Interviewer: The target is an SRPBCC domain-containing protein from Actinomycetes.

Target sequence: MSLDVDGTHVTLCRDSARPSVRLQRRYPAPVAAVWRCLVEPDQVNAWWTPMTVELVPEPGAEMTFTWPGGDTEPGQVLAVDPPHLFVYTWGPDTLRWDLSAAGGETDLTLLTTVADPGHIAYSAAGWHAGLDLLGDHLAGRPVVPAGPEPAPAALVQRYRRLLDGEQG

Starting minibinder: IEEIIRNFREMLAKIFRNMVGYLEILIELMREALEEASEGEREEVVEVYREALEDAIDDHLGYIEDELELFIEKIREALQ

A model of the two together, with the target as the first chain:
Amino acid sequence: MSLDVDGTHVTLCRDSARPSVRLQRRYPAPVAAVWRCLVEPDQVNAWWTPMTVELVPEPGAEMTFTWPGGDTEPGQVLAVDPPHLFVYTWGPDTLRWDLSAAGGETDLTLLTTVADPGHIAYSAAGWHAGLDLLGDHLAGRPVVPAGPEPAPAALVQRYRRLLDGEQG
Amino acid sequence: IEEIIRNFREMLAKIFRNMVGYLEILIELMREALEEASEGEREEVVEVYREALEDAIDDHLGYIEDELELFIEKIREALQ
Repeated sequence: MSLDVDGTHVTLCRDSARPSVRLQRRYPAPVAAVWRCLVEPDQVNAWWTPMTVELVPEPGAEMTFTWPGGDTEPGQVLAVDPPHLFVYTWGPDTLRWDLSAAGGETDLTLLTTVADPGHIAYSAAGWHAGLDLLGDHLAGRPVVPAGPEPAPAALVQRYRRLLDGEQG
Repeated sequence: IEEIIRNFREMLAKIFRNMVGYLEILIELMREALEEASEGEREEVVEVYREALEDAIDDHLGYIEDELELFIEKIREALQ
């Protein structure tokens, strides 16, 4: 299922062997600036706050995702091709970030697997809200601590209704 | 069935820990903002953080409700 939700182009794949969410956004910022926001820990953590990540952007390097309550999840960098491709795992899921230049702006695509298909709406809502925060950070606007989790409850319900209507 | 129950218990505990941690972060930010604010600005700071704290609670409760729904679905599926 593909749709446009408030300027984000979203593809939800619930009924495949590999459930996934794809989100596409365009940012009024050069590729290099967006790239730093994905691979430099100080930049990532600025828009992921209050979650944090420990990260070295080299294939095989381990990642650690830390939640506000102190719980951690492991990850691993799988691929890095600056400034265009960054792939890593976050627990059971794989995240693929693709960046391309669009005339001084950046087209960003995030593809994430969703190991539990019951979490597709939650994952889509969380990353949709997270990509909004990335936009704020790139524009120099203050980022209120919200992070990609917990996903905003209203947005989760919006994606759930869209999925239910498709299956209806 | 036992694995489904154990996973739900662990997820629920994690969400509560995250909610407390998140609220503690917001409370500390509010304290810092109140220390920096002029006397005329303090009510606005309180209102901003009141809203942020309420939103954080609402979002974590929504997450708990979503996880409960998934838990029930998994139990039903396992009993098929």

Designer: All structures and binding effects here are computed predictions, not experimental measurements.

Interviewer: What does Tyr22→His do in the binder's first helix?

Designer: Predicted binding is greatly reduced. Tyr22 lies against the target's Pro50, Pro145, Ala146 and Pro150 and hydrogen-bonds to the Pro145 backbone. With histidine, the binder cannot be placed reliably, so this design may depend on the larger ring. The start remains the parent, the best design so far.

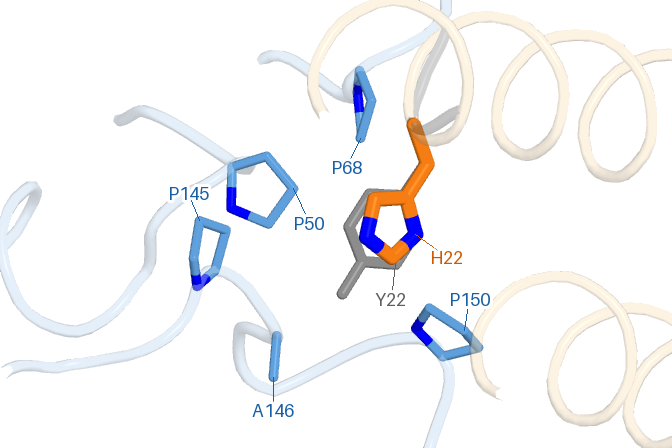
Tyr22→His overlaid on the parent's pose, with the old side chain gray, the new one orange, and target residues including Pro50 and Pro145 blue. Each close-up shows one of several predicted models, with close polar atoms joined by dashes; the discussion ignores those that don't recur across predictions.

Interviewer: And Asp66→Phe, in the second helix?

Designer: It scores far above the parent and replaces it. Aspartate forms a salt bridge with the target's Arg160, whereas phenylalanine nestles against His119, Tyr122, Val156 and Arg160. Covering that partly aromatic patch seems worth more than the charge pair.

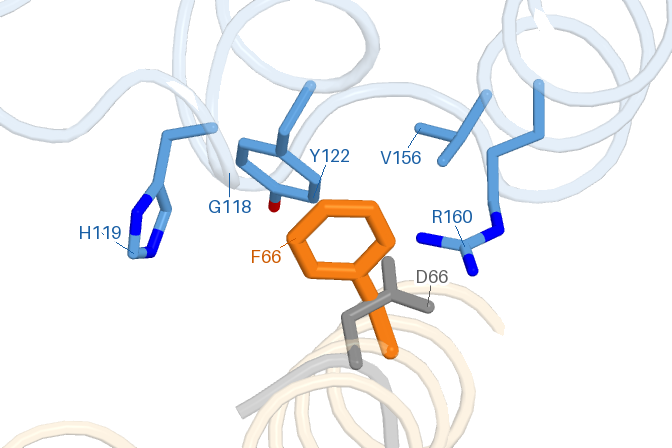
Asp66→Phe beside target His119, Tyr122, Val156 and Arg160.

Interviewer: What about Asp59→His/His60→Asn, on the same helix?

Designer: Predicted affinity decreases sharply. His59 touches the target's Pro150 and Pro152 but lacks aspartate's hydrogen bond to the Ala153 backbone, and Asn60 only grazes Pro150, where His60 rests. The binder's Tyr22 also loses its bond to target Ala146. Either edit could be responsible.

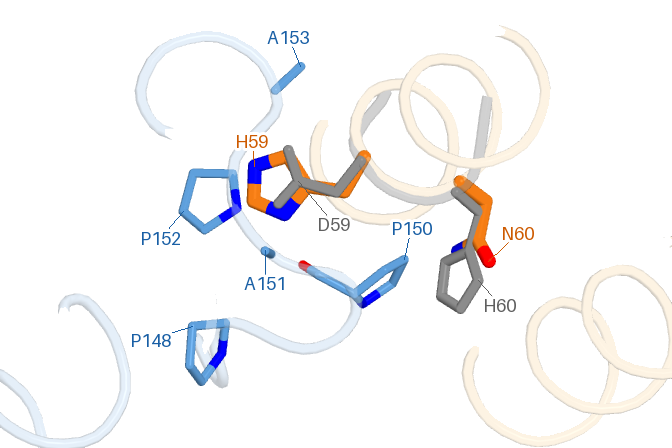
Asp59→His/His60→Asn with target Pro150, Pro152 and Ala153.

Interviewer: How does His60→Phe/Phe66→Gln fare?

Designer: It scores far below the parent. Position 60 lets go of the target's Pro150, and Gln66 trades phenylalanine's broad patch for contact with Ala153, including a backbone hydrogen bond. The binder also shifts, rearranging the first helix's contacts, so I cannot separate the two edits' costs.

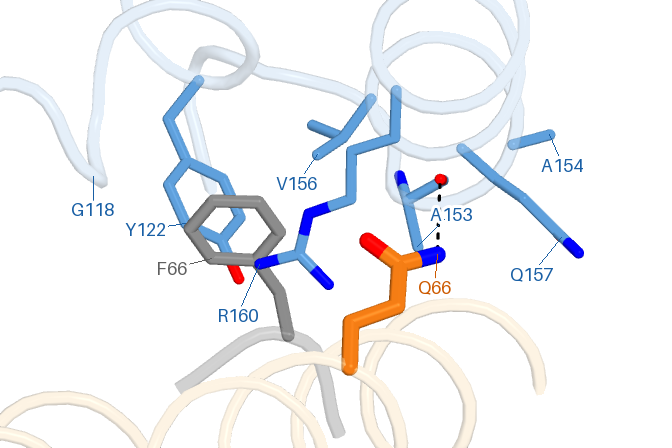
Phe66→Gln near target Tyr122, Ala153, Val156 and Arg160.

Interviewer: What happens with Tyr22→Trp?

Designer: Predicted binding is essentially unchanged, and the parent keeps tyrosine. Both rings cover the target's Pro50, Pro68, Pro145, Ala146 and Pro150, but tryptophan lacks the hydrogen bonds to the Pro145 and Ala146 backbone. Aromatic faces stack well against prolines, so its larger surface may compensate.

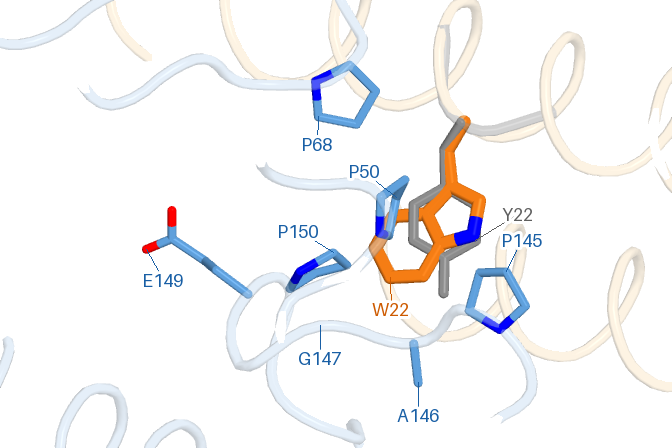
Tyr22→Trp among target Pro50, Pro68, Pro145 and Pro150.

Interviewer: And Tyr22→Asn?

Designer: Predicted affinity decreases greatly, and no dependable binding arrangement emerges. A short, polar amide probably cannot replace a ring against the target's cluster of prolines.

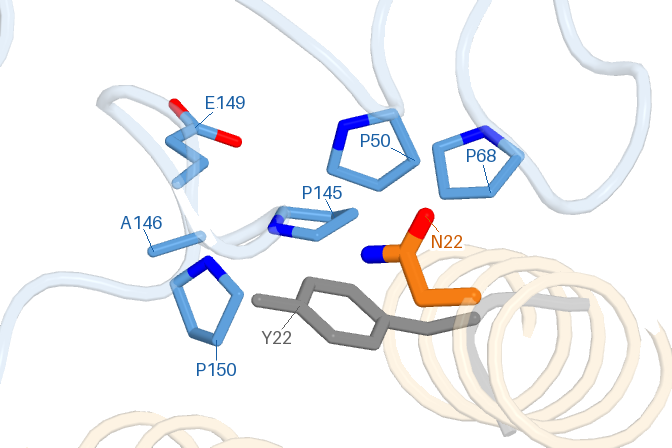
Tyr22→Asn overlaid on the parent's pose, with target Pro50, Pro68 and Pro145.

Interviewer: What does Asp59→Val do?

Designer: This design scores below the parent. Valine still meets the target's Pro150, but its side chain cannot hydrogen-bond to the Ala153 backbone, which likely explains the loss. The binder's Glu67 also stops leaning on target His119.

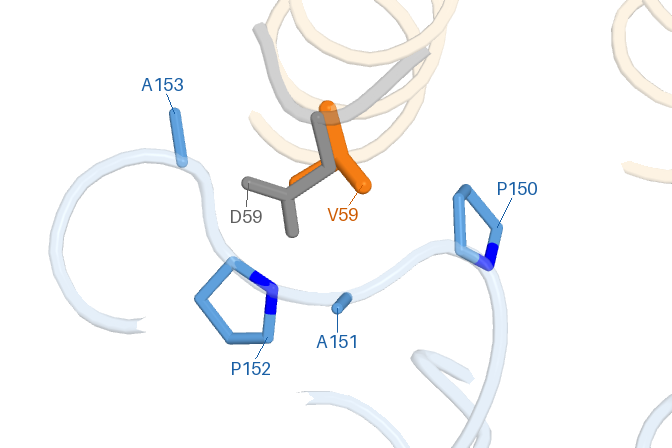
Asp59→Val beside target Pro150 and Ala153.

Interviewer: How about Lys14→Ile/Lys74→Gln, one in each helix?

Designer: Predicted binding is strongly reduced. Lys14 lies along the target's Trp67 and Asp71 and pairs with Glu73, while Lys74 pairs with Asp116. Their neutral replacements merely brush Asp71 and Asp116, respectively. These acidic spots appear to favor positive charges, though neither edit is seen alone.

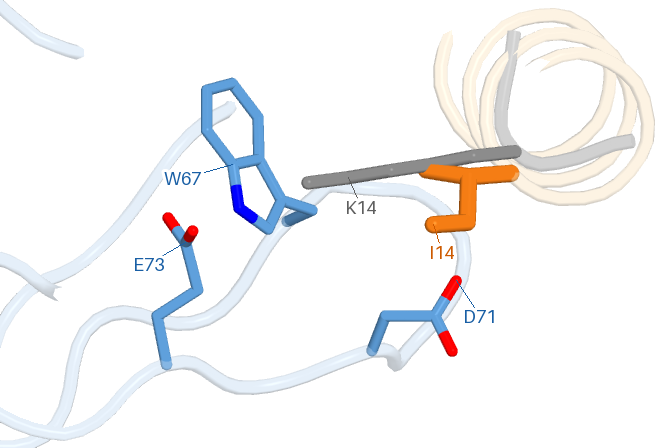
Lys14→Ile with target Trp67, Asp71 and Glu73.

Interviewer: What does Tyr22→His do in the parent carrying Phe66?

Designer: Predicted affinity increases, and this becomes the parent. Histidine keeps the target's Pro50 and Ala146 and the Pro145 backbone bond while giving up tyrosine's other contacts, and the binder's Asn18 now reaches target Pro68. Those contacts don't clearly explain the gain. The same edit is very costly in the starting design, so perhaps Phe66 anchors the binder enough to accommodate a smaller ring.

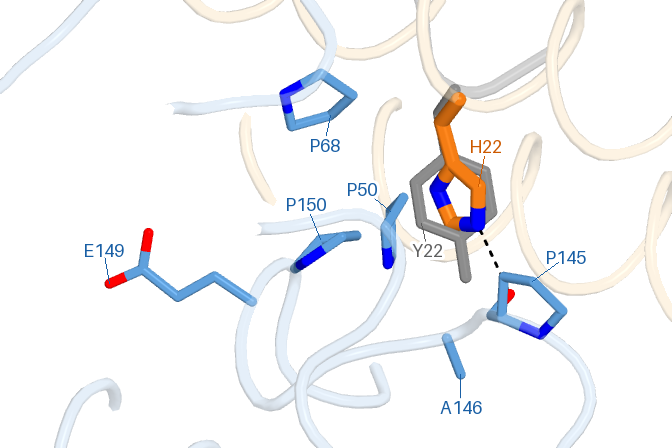
Tyr22→His near target Pro50, Pro68, Pro145 and Ala146.

Interviewer: And Asn18→Leu, a helical turn away?

Designer: Predicted binding is reduced. Leucine keeps the contact with the target's Pro68 and adds Trp67, but forfeits asparagine's hydrogen bond to the Gly69 backbone. That bond apparently outweighs the added nonpolar contact.

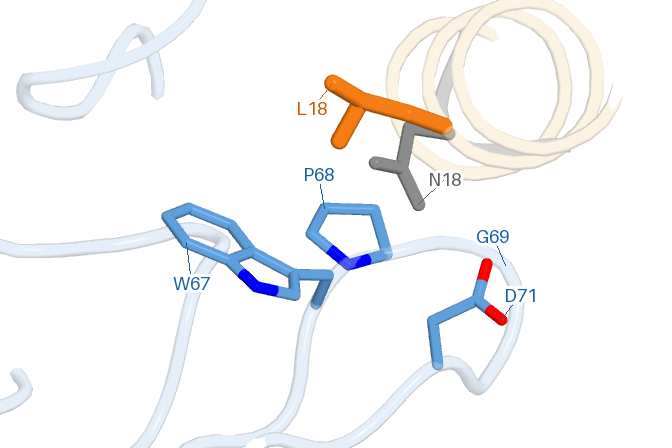
Asn18→Leu beside target Trp67, Pro68 and Gly69.

Interviewer: What comes of Leu70→Gly, in the second helix?

Designer: It scores below the parent. Leucine covers the target's Gly118 and His119, while glycine makes no lasting contact. Glycine may also loosen the helix, and new contacts on the first helix do not make up the difference.

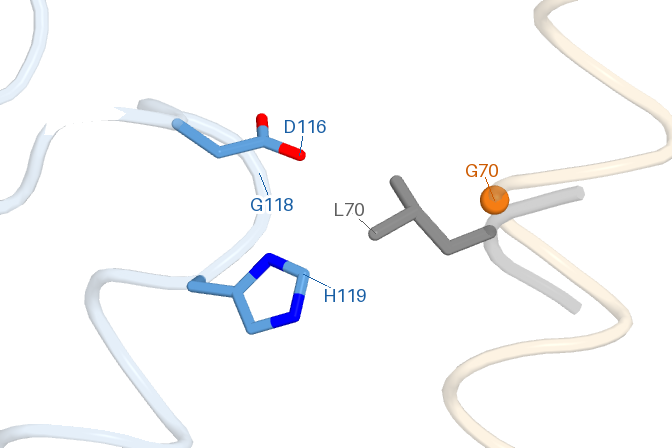
Leu70→Gly with target Asp116, Gly118 and His119.

Interviewer: How does Glu67→Asp/Glu69→Ala compare?

Designer: Predicted affinity decreases steeply. Glu67 hydrogen-bonds to the target's His119, which the shorter aspartate hardly reaches, and alanine removes Glu69's salt bridge to Arg160. The binder's Phe66 and Leu70 also lose some contact, despite gains elsewhere. Lost reach, lost charge or both could be the cause.

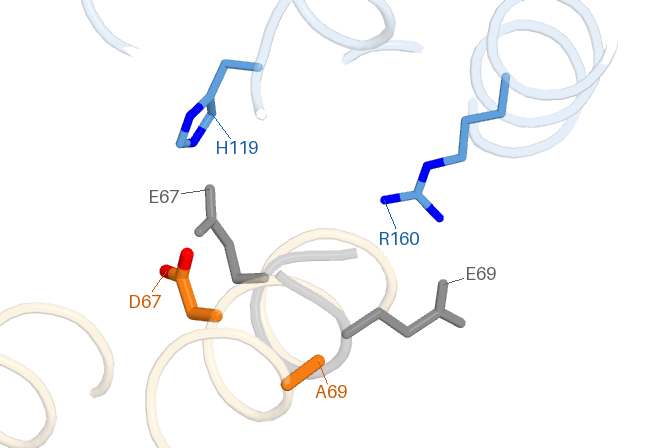
Glu67→Asp/Glu69→Ala with target His119 and Arg160.

Interviewer: And Tyr63→His/Glu69→Asp, also in the second helix?

Designer: Predicted binding is improved, so both edits carry forward. Tyr63 rests against the target's Tyr122 and Pro150, whereas His63 meets Tyr122 and Glu149 and adds a hydrogen bond to Tyr122. Asp69 preserves the Arg160 salt bridge and also lies against that residue. The smaller side chains may fit more closely, but the credit belongs to the pair.

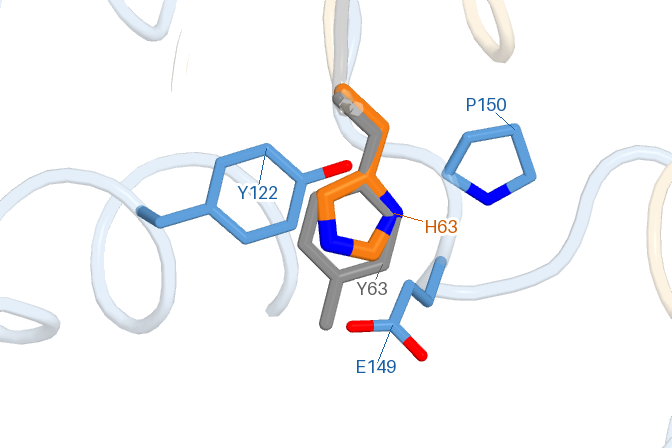
Tyr63→His beside target Tyr122, Glu149 and Pro150.

Interviewer: What about Arg17→Tyr, in the first helix?

Designer: The design scores far below the parent. Arginine forms a salt bridge with the target's Asp71, while tyrosine finds no stable partner. The binder shifts and its Lys14 leaves target Trp67, suggesting that the charge pair helps position this helix.

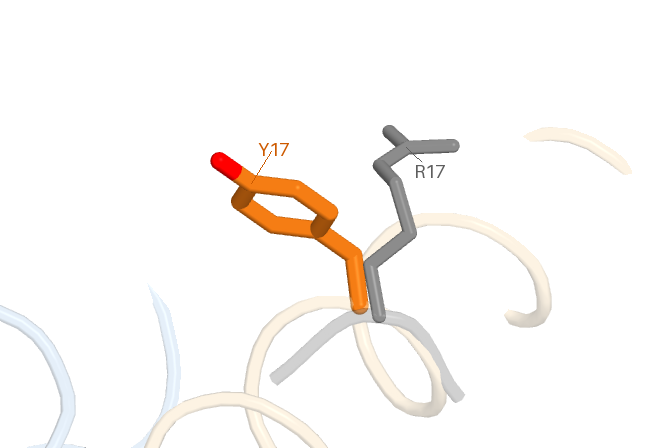
Arg17→Tyr with the parent overlaid on the new pose and no target residue near enough to draw.

Interviewer: How does His22→Ile do?

Designer: Predicted affinity decreases. Isoleucine retains only the target's Pro50, losing Pro68, Ala146 and the Pro145 backbone bond. The binder's Leu26 also leaves Pro145, and its Asp59 loses the bond to Ala153. A branched aliphatic group seems to fit here less well than a flat ring.

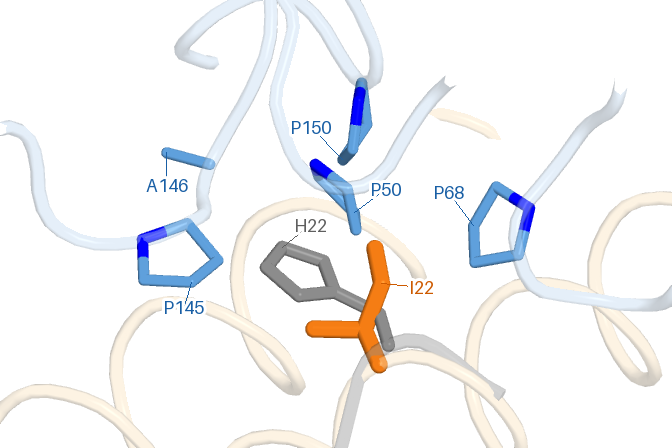
His22→Ile among target Pro50, Pro68, Pro145 and Ala146.

Interviewer: And His22→Trp?

Designer: Predicted binding is reduced. Tryptophan spreads over the target's Pro50, Pro145, Ala146 and Pro150, but gives up Pro68 and the backbone bond. The binder's Asn18 and Leu26 lose their proline contacts, perhaps because of its bulk. This agrees with tryptophan matching tyrosine, which histidine outranks once Phe66 is present.

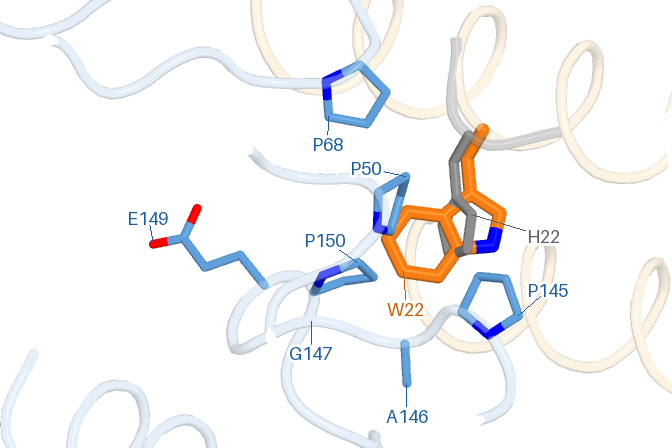
His22→Trp near target Pro50, Pro145, Ala146 and Pro150.

Interviewer: What does Asp59→His do by itself?

Designer: It scores below the parent. Histidine keeps the target's Pro150 and Pro152 but, like valine, misses the Ala153 backbone bond. That shared loss points to the hydrogen bond as aspartate's advantage.

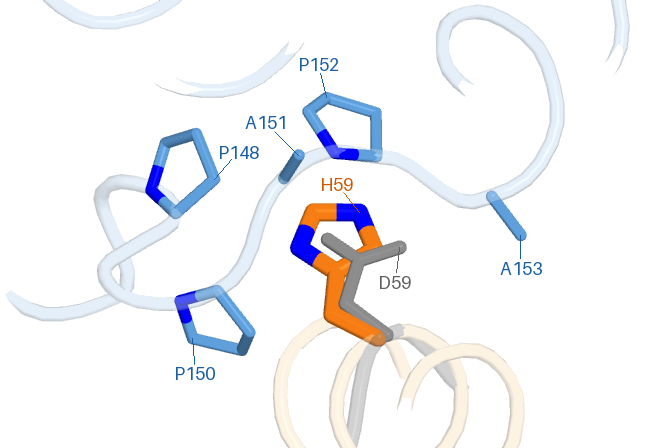
Asp59→His beside target Pro150, Pro152 and Ala153.

Interviewer: Which design ranks highest overall?

Designer: The one carrying Tyr22→His/Tyr63→His/Asp66→Phe/Glu69→Asp. It scores far above the start, and its interface is confidently predicted.

Its sequence: IEEIIRNFREMLAKIFRNMVGHLEILIELMREALEEASEGEREEVVEVYREALEDAIDDHLGHIEFELDLFIEKIREALQ

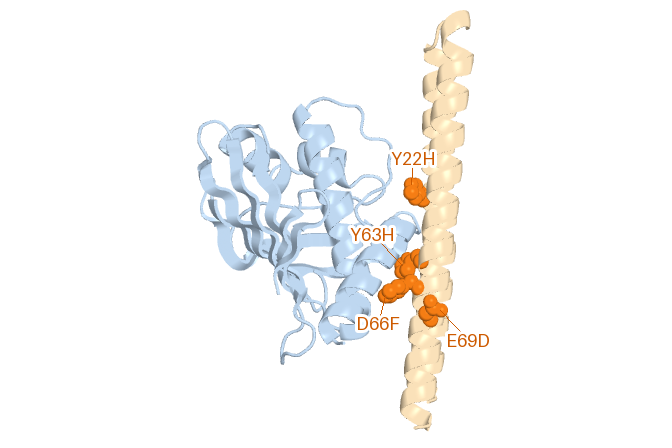
The final complex, with the target pale blue, the binder pale orange and side chains that differ from the start as orange spheres.

Interviewer: What does this target want from a binder?

Designer: On the second helix, the predictions favor phenylalanine at 66 against the target's His119, Tyr122, Val156 and Arg160, the largest single gain. They also favor aspartate at 59 for the Ala153 backbone and leucine at 70 over Gly118 and His119. Support for the binder's His60, His63, Glu67, Asp69 and Lys74 comes from combined edits, so their individual worth is less certain.

On the first helix, they favor arginine at 17 facing the target's Asp71, asparagine at 18 for the Gly69 backbone, and probably lysine at 14 beside Trp67. Position 22 does best with an aromatic ring among the target's prolines: histidine leads when Phe66 is present, but falls far behind tyrosine in the starting design.

Avoid asparagine or isoleucine at 22, glycine at 70, and removing positive charges that face the target's acids. At 18 and 59, the predictions favor keeping hydrogen bonds to the target's backbone over introducing nonpolar side chains.